Biochemist: The target is the bacterial phosphotransferase system (PTS) lichenan-specific enzyme IIB component: MKILLVCAGGMSTSLVMKKIRAAFGEDEADWSVNADSVENLEQIIDDYDVVLLGPQIGYKKNQLLEMAKEKNKPLDVINSMDYGMGNGINILKQIKKMINK

The starting nanobody, numbered sequentially like the target, is: QVQLQESGGGLVQTGGSLRLSCKASGRISRIRSMAWSRQAPGKQREFVASIDVDVGYTYYSGSVKGRFTVSRDNAKETVYLQMNDLKPEDSAVYYCAADEVSYGFGYDPDYDYWGRGTQVTVSS

Predicted starting complex, target first:
């Protein structure tokens, strides 16, 4: 599974990504976490299996969801409490529900 | 457990070119991004370029976009920085960096692994 986090960037994004990566077990051994900007999403979405929006850009969900559905890519906003706390375990659980694992 | 070794630095005249190499060794199977940063004396380290070593997307700082090209070999062990149209302000120690996650922002995040650096000096 290739996970794309779409957000505004910055150090909190890097920390959250590392917390998600740290939650990986044997079942996720070949999974990856990438981040990019919303401006690049349409160009790159085909290379990813699941898309998460950072809470700060959650207002863009409705704009992006039709494009993501056309490409059969699950897209949702990261739970804002889990993002703020860096709760990588809960964010990984959210990801697994989005991809039905 | 990941080691990065830069090479290819040196002295070059304004308008010239250099190609830097960075070889990754150790437990590299989890590396998802490799990058170049630079630091001139008395300045903060700044992002230059990065590449996602799996899907191949590249990212550049505004100061080098159009002049520098980051690439990787097919084995994904080595990343290159082709530097063209070099200017005196490009003079710096260039560091290779790597991480297990891929940043798609043209920022200088705090990478987990760093090389020792290679000096690039551009004379006028």

Structural biologist: Every structure and effect on binding here is a computational prediction, not a measurement.

Biochemist: The first candidate is Y103F. In the binder's CDR3, Tyr103 lies against target Ser14 and Met17 and hydrogen-bonds to the serine. Which binds more strongly, candidate or parent?

Structural biologist: The parent is predicted to, so it stays. The candidate has no reliable pose, suggesting that the hydroxyl helps seat the ring against the target helix.

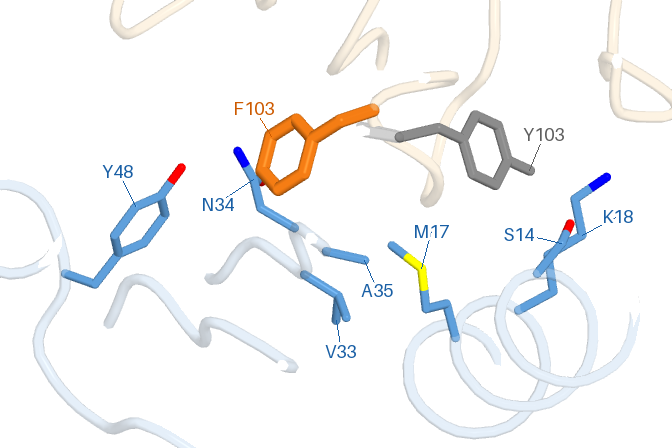
Y103F overlaid on the parent's pose, with the old side chain gray, the new one orange, and target residues, including Ser14 and Met17, blue. Throughout, dashed lines are the polar contacts of just the one model drawn; only those that persist from model to model count as bonds in the text.

Biochemist: In CDR2, Tyr57 touches target Ile44 and hydrogen-bonds to Asp47. What is the verdict on Y57R?

Structural biologist: Predicted to be beneficial, and it becomes the parent. Arg57 keeps the Ile44 contact, forms a salt bridge with target Asp47 and hydrogen-bonds to Tyr48. A long, positive side chain probably suits this partly greasy, partly acidic patch. CDR3 also gains contacts, although binder Asp52 loses its hydrogen bond to target Asn34, and binder Asp54 its salt bridge to target Lys2.

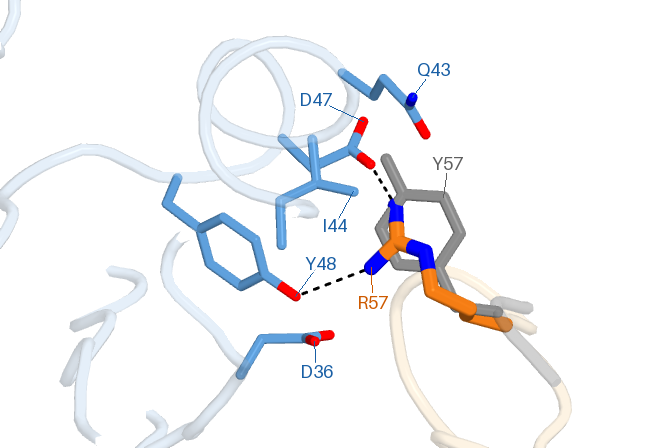
Y57R beside target Asp36, Ile44, Asp47 and Tyr48.

Biochemist: Binder Ser102 pairs its backbone with target Val33 and Ala35 and rests on Asn34. Does S102A make a weaker binder?

Structural biologist: Yes, far weaker in the prediction, so it is dropped. No dependable pose emerges. The contacts don't explain this, since alanine can make the same backbone bonds.

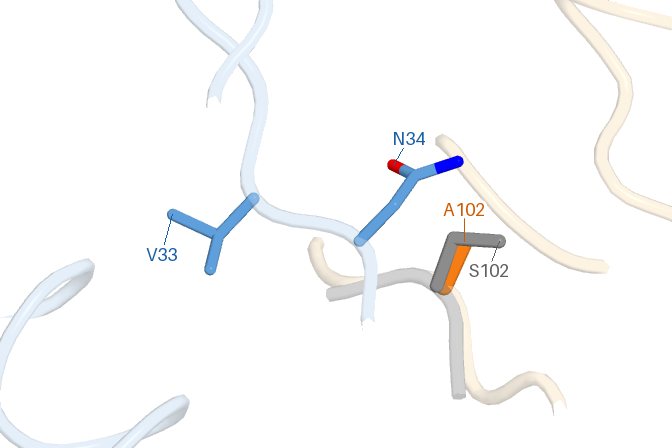
S102A beside target Val33 and Asn34.

Biochemist: D54N+S102A+Y103V also replaces binder Asp54, hydrogen-bonded to target Ser32, and binder Tyr103, now contacting target Gly10, Thr13, Ser14 and Met17. Should I expect binding to stay intact or change?

Structural biologist: Expect a large change for the worse, and the parent stands. The binder cannot be placed with confidence. Losing the ring may contribute, but the edits' effects cannot be separated.

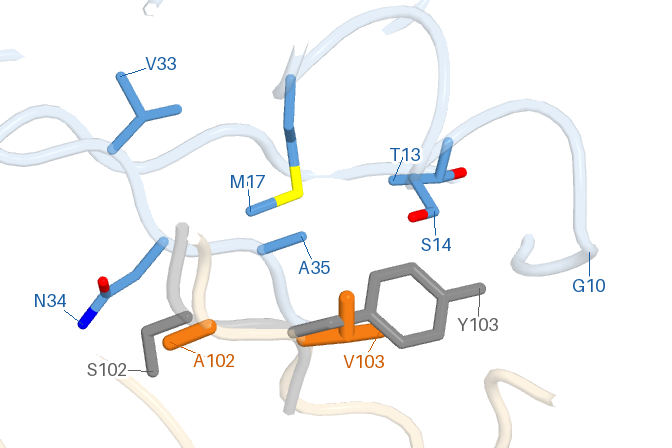
S102A+Y103V with target Ser14, Met17, Val33 and Asn34.

Biochemist: Asp52 in CDR2 only grazes target Asn34. If we swap in D52N, does the binder hold on any differently?

Structural biologist: Yes, it is predicted to hold on far better, and the edit is carried forward. Asn52 hydrogen-bonds to Asn34. Binder Arg32 gains a bond to the target's Trp31 backbone, and binder Arg57 trades target Asp47 and Tyr48 for a salt bridge with Asp36. A neutral amide, able to both donate and accept hydrogen bonds, plausibly fits this acidic neighborhood better than a carboxylate.

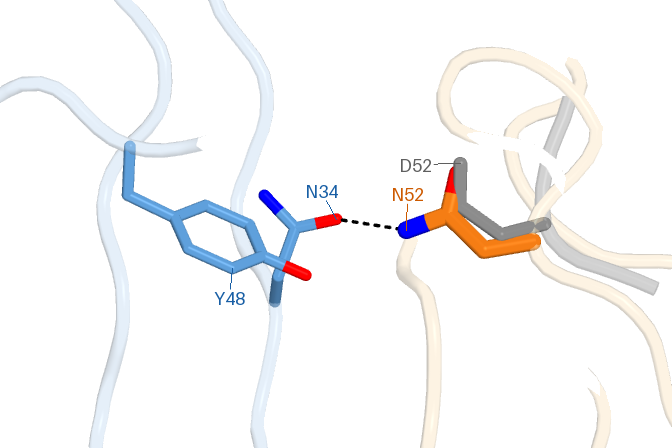
D52N near target Asn34 and Tyr48.

Biochemist: Ile28 in CDR1 makes no consistent target contact. Could I28T weaken the interaction?

Structural biologist: Unlikely; computed binding stays similar, and the parent is kept. Threonine doesn't engage the target either, which probably explains why.

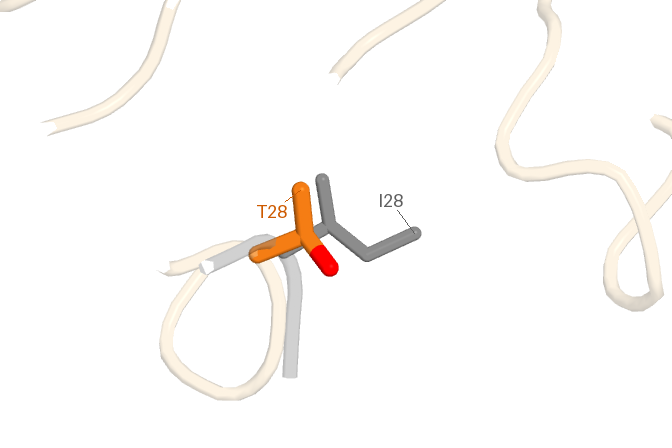
I28T, with no target residue near enough to draw.

Biochemist: Binder Arg57 contacts target Asp36 and Ile44, binder Gly104 pairs backbones with target Ala35, and binder Asp112 forms a salt bridge with target Lys18. How does R57K+G104H+D112S rank against the parent?

Structural biologist: The parent is predicted to bind more strongly and stays. Lys57 retains only Ile44, His104 loses the backbone pairing, and Ser112 offers Lys18 a hydrogen bond in place of a charge. Any of these losses could be responsible.

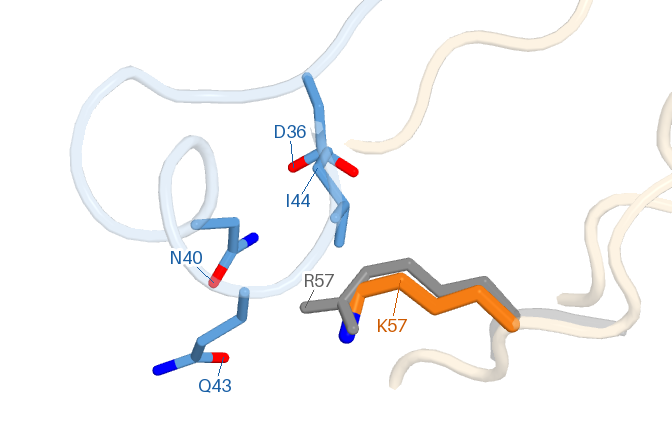
R57K with target Asp36, Asn40, Gln43 and Ile44.

Biochemist: Val55 in CDR2 sits against target Lys2 and Asp47. Your verdict on V55K?

Structural biologist: Strongly detrimental in the prediction, so valine stays. There is no trustworthy pose to inspect, but lysine may be too long here or be repelled by Lys2.

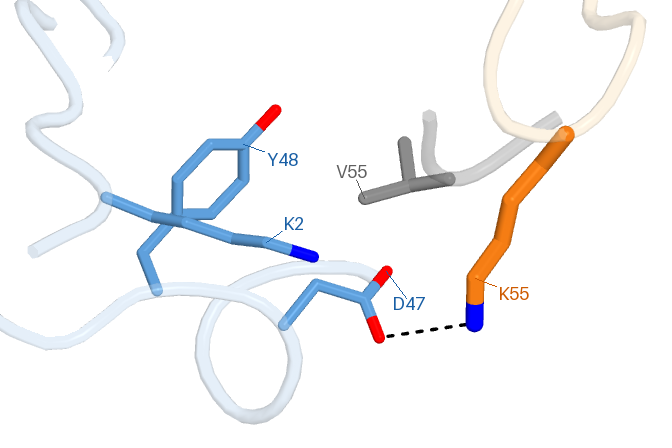
V55K near target Lys2, Asp47 and Tyr48.

Biochemist: S102T+Y103P+D112S alters the binder's serine on the target's Val33–Ala35 strand, its tyrosine on Ser14 and Met17, and its aspartate paired with Lys18. Is this a weaker binder?

Structural biologist: Yes, it is modelled as much weaker and is set aside. Thr102 keeps the strand pairing and adds a hydrogen bond to target Asn34, but Pro103 and Ser112 hardly reach the target. Lost ring packing, proline's rigid backbone and the missing salt bridge are all possible causes.

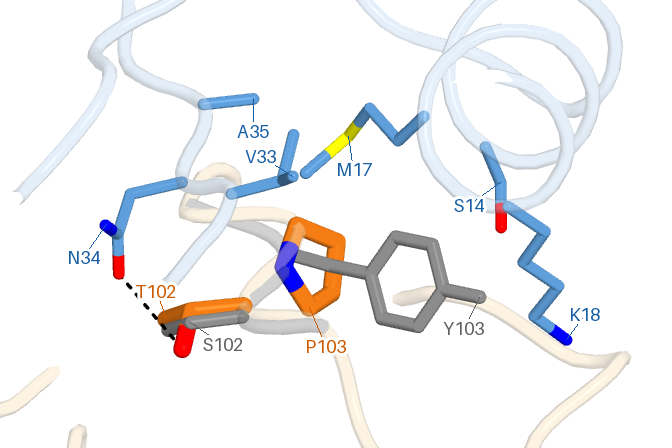
S102T+Y103P with target Ser14, Met17, Asn34 and Ala35.

Biochemist: Val101 in CDR3 nestles among target Met17, Lys18, Arg21 and Val33. Should V101F leave binding intact, or change it?

Structural biologist: The prediction is a change much for the worse, so valine is retained. No convincing pose is found. The space between helix and strand is probably too tight for a phenyl ring.

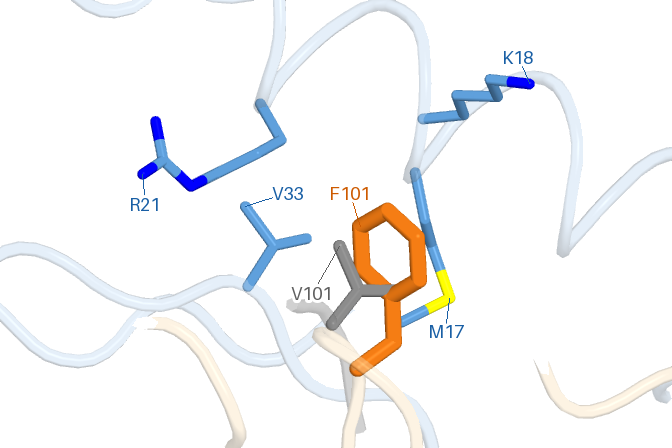
V101F among target Met17, Lys18, Arg21 and Val33.

Biochemist: Binder Tyr107 rests on target Gly10, hydrogen-bonding to its backbone and to Ser14. With Y107N, is the hold any different?

Structural biologist: Not really; predicted binding is about the same, and the parent stays. Asn107 makes no lasting contact, and binder Phe105 loses some packing. Those interactions seem dispensable, though the contacts don't show why.

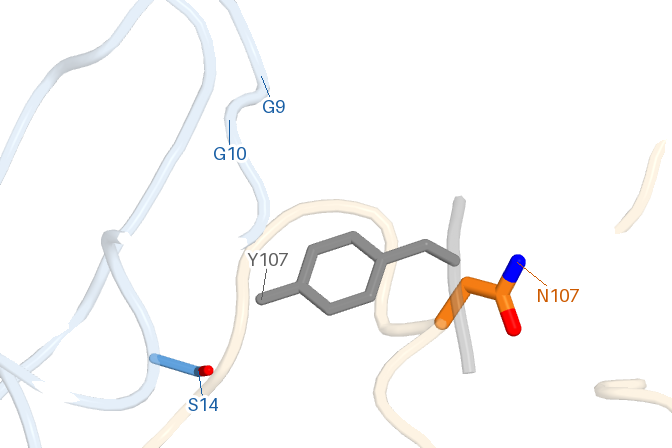
Y107N near target Gly9, Gly10 and Ser14.

Biochemist: Binder Asp110 hydrogen-bonds through its backbone to target Lys18. Could D110E weaken binding?

Structural biologist: Unlikely; it is expected to stay similar, and the edit isn't adopted. Glu110 makes the same backbone bond, which presumably depends little on side-chain length.

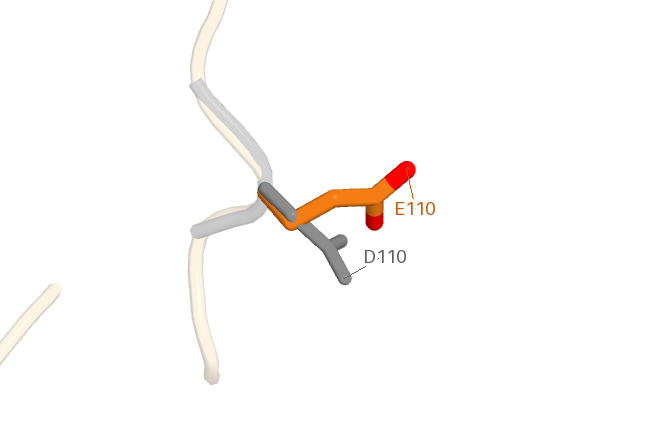
D110E, with no target residue close enough to show.

Biochemist: Binder Asp99 forms a salt bridge with target Lys18. Which binds more strongly, D99E or the parent?

Structural biologist: Neither; they are predicted to be about equivalent, so aspartate stays. Glu99 only brushes Lys18. Binder Asp112, which also pairs with that lysine, may cushion the loss.

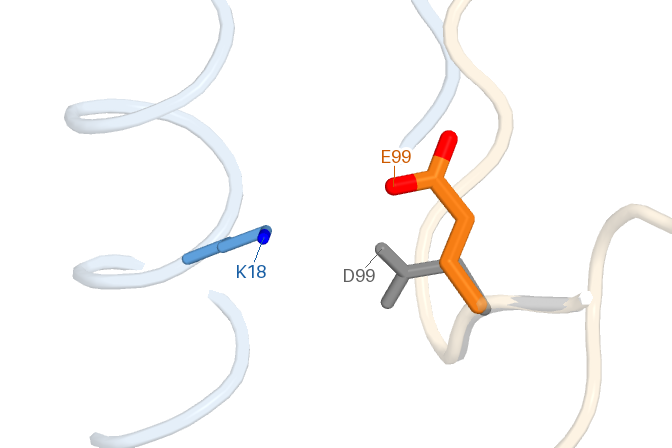
D99E beside target Lys18.

Biochemist: Tyr59 in CDR2 leans on target Asp36 and hydrogen-bonds to it. Verdict on Y59A?

Structural biologist: Detrimental, by the prediction, and not kept. Ala59 no longer engages the target, and binder Arg32 and Val101 lose their contacts with target Trp31 and Val33, respectively. Tyrosine's reach and hydroxyl probably help steady the binder along the strand.

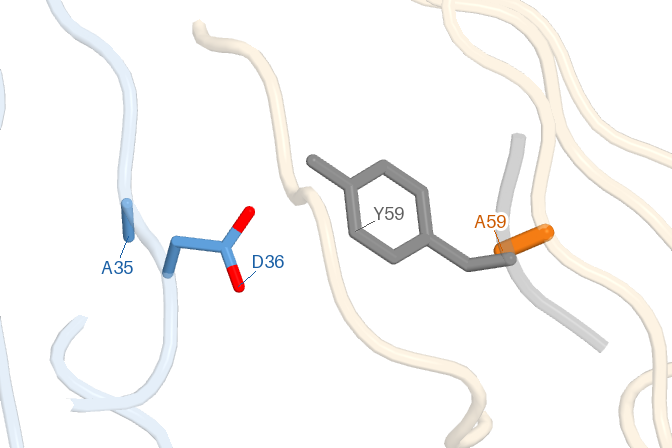
Y59A near target Ala35 and Asp36.

Biochemist: E100S+V101F+D110L replaces the binder's glutamate paired with target Arg21, its valine between the target's helix and strand, and its aspartate whose backbone bonds to Lys18. Does that weaken binding?

Structural biologist: Yes, predicted binding is far weaker, and the parent remains. The pose is uncertain. V101F is very damaging alone and may be enough, so this says little about the other edits.

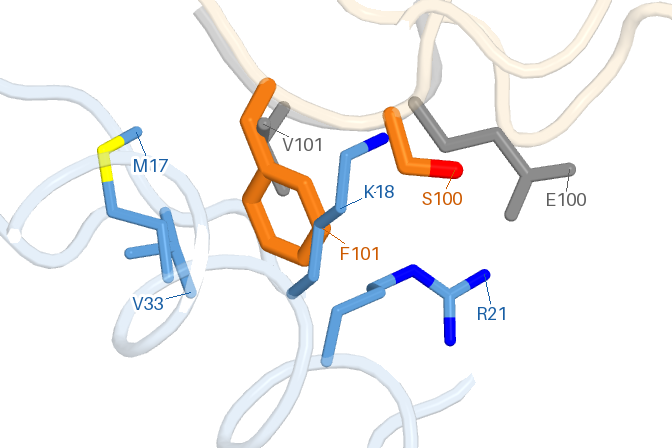
E100S+V101F with target Met17, Lys18, Arg21 and Val33.

Biochemist: Binder Arg57 pairs with target Asp36 and lies along Ile44. Should I expect R57F to preserve binding or change it?

Structural biologist: Expect it to become much worse, so arginine stays. The candidate has no well-defined pose. Phenylalanine might still cover Ile44, but it lacks a polar group for the nearby aspartates, which tyrosine and arginine both supply.

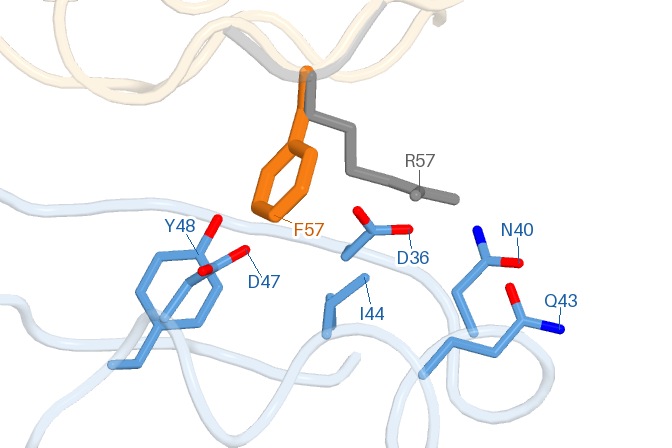
R57F overlaid on the parent's pose, near target Asp36, Ile44 and Asp47.

Biochemist: Binder Asp54 now has no stable contact, Ser102 pairs with the target strand, and Phe105 touches target Cys7, Ala8, Gly9, Thr13, Ala35 and Asp36. If we swap in D54N+S102A+F105W, does the hold change?

Structural biologist: Yes, the modelled hold is better, and this becomes the parent. Asn54 stays unengaged, Ala102 keeps the backbone pairing, and Trp105 lies against target Thr13, Met17 and Ala35. The larger ring may fit better between helix and strand, but no edit can take sole credit. S102A, so damaging alone in an earlier parent, is accommodated here, suggesting that its effect depends on its surroundings.

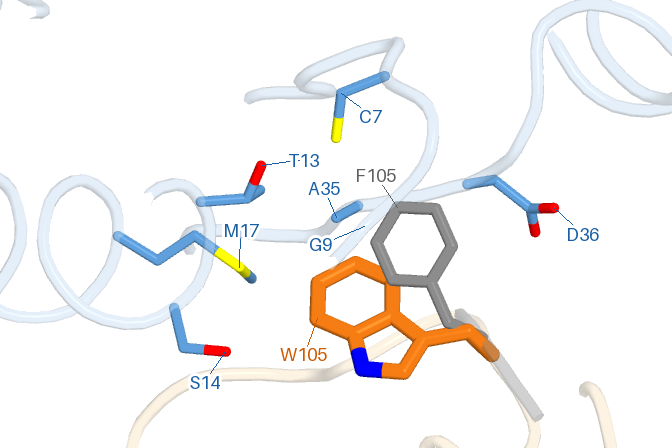
F105W among target Cys7, Thr13, Met17 and Ala35.

Biochemist: Binder Tyr103 still covers target Ser14 and Met17. Could Y103V alone weaken the interaction?

Structural biologist: Yes, it is predicted to, so tyrosine stays. Val103 touches Met17 but not Ser14, while binder Trp105 picks up target Asp36. Valine is probably too short to cover the same stretch of helix.

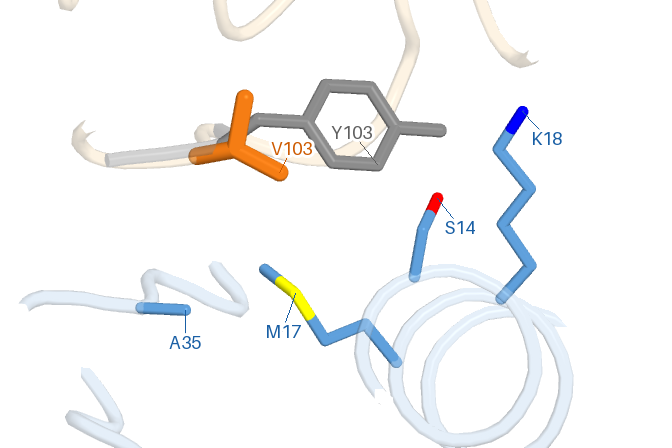
Y103V beside target Ser14, Met17, Lys18 and Ala35.

Biochemist: Arg32 in CDR1 bonds to the target's Trp31 backbone and touches Ser32. How does R32G rank against the parent?

Structural biologist: They look equivalent in the prediction, and the parent is kept. Gly32 loses those contacts, but binder Asn54 now touches target Ser32 and hydrogen-bonds to Asn34, which may compensate.

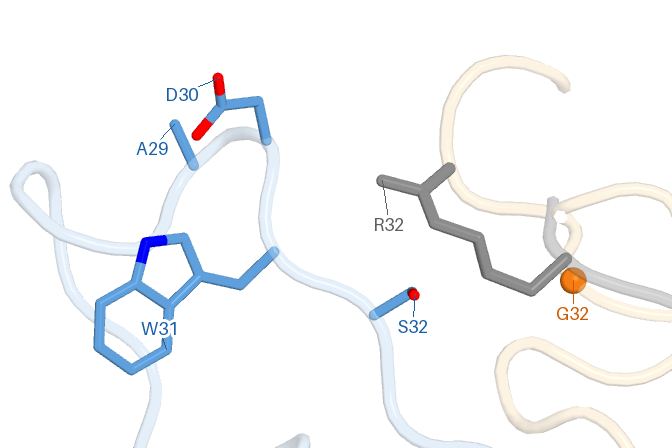
R32G near target Ala29, Asp30, Trp31 and Ser32.

Biochemist: Which design is best overall?

Structural biologist: The one carrying D52N+D54N+Y57R+S102A+F105W, predicted to bind far better than the start, with a confidently modelled interface: QVQLQESGGGLVQTGGSLRLSCKASGRISRIRSMAWSRQAPGKQREFVASINVNVGRTYYSGSVKGRFTVSRDNAKETVYLQMNDLKPEDSAVYYCAADEVAYGWGYDPDYDYWGRGTQVTVSS

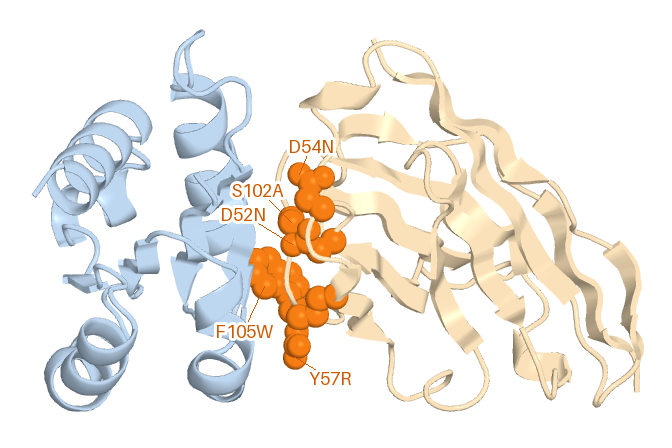
The whole final complex, with the target pale blue, the binder pale orange, and side chains that differ from the start as orange spheres.

Biochemist: What does this target want from a binder?

Structural biologist: The predictions favor a CDR3 whose backbone at 102 and 104 pairs with the target's Val33–Ala35 strand, with a compact valine at 101, tyrosine at 103 and a large aromatic at 105 against the helix. Acidic binder residues face target Lys18 and Arg21, though not every salt bridge appears essential. In CDR2, they favor a neutral amide at 52 for target Asn34, valine at 55, and arginine at 57 and tyrosine at 59 around target Asp36.

Binder positions 28, 32, 99, 107 and 110 tolerate the single edits tried. The predictions argue against bulk at 101, lysine at 55, a purely nonpolar ring at 57, and trimming the tyrosines at 59 and 103.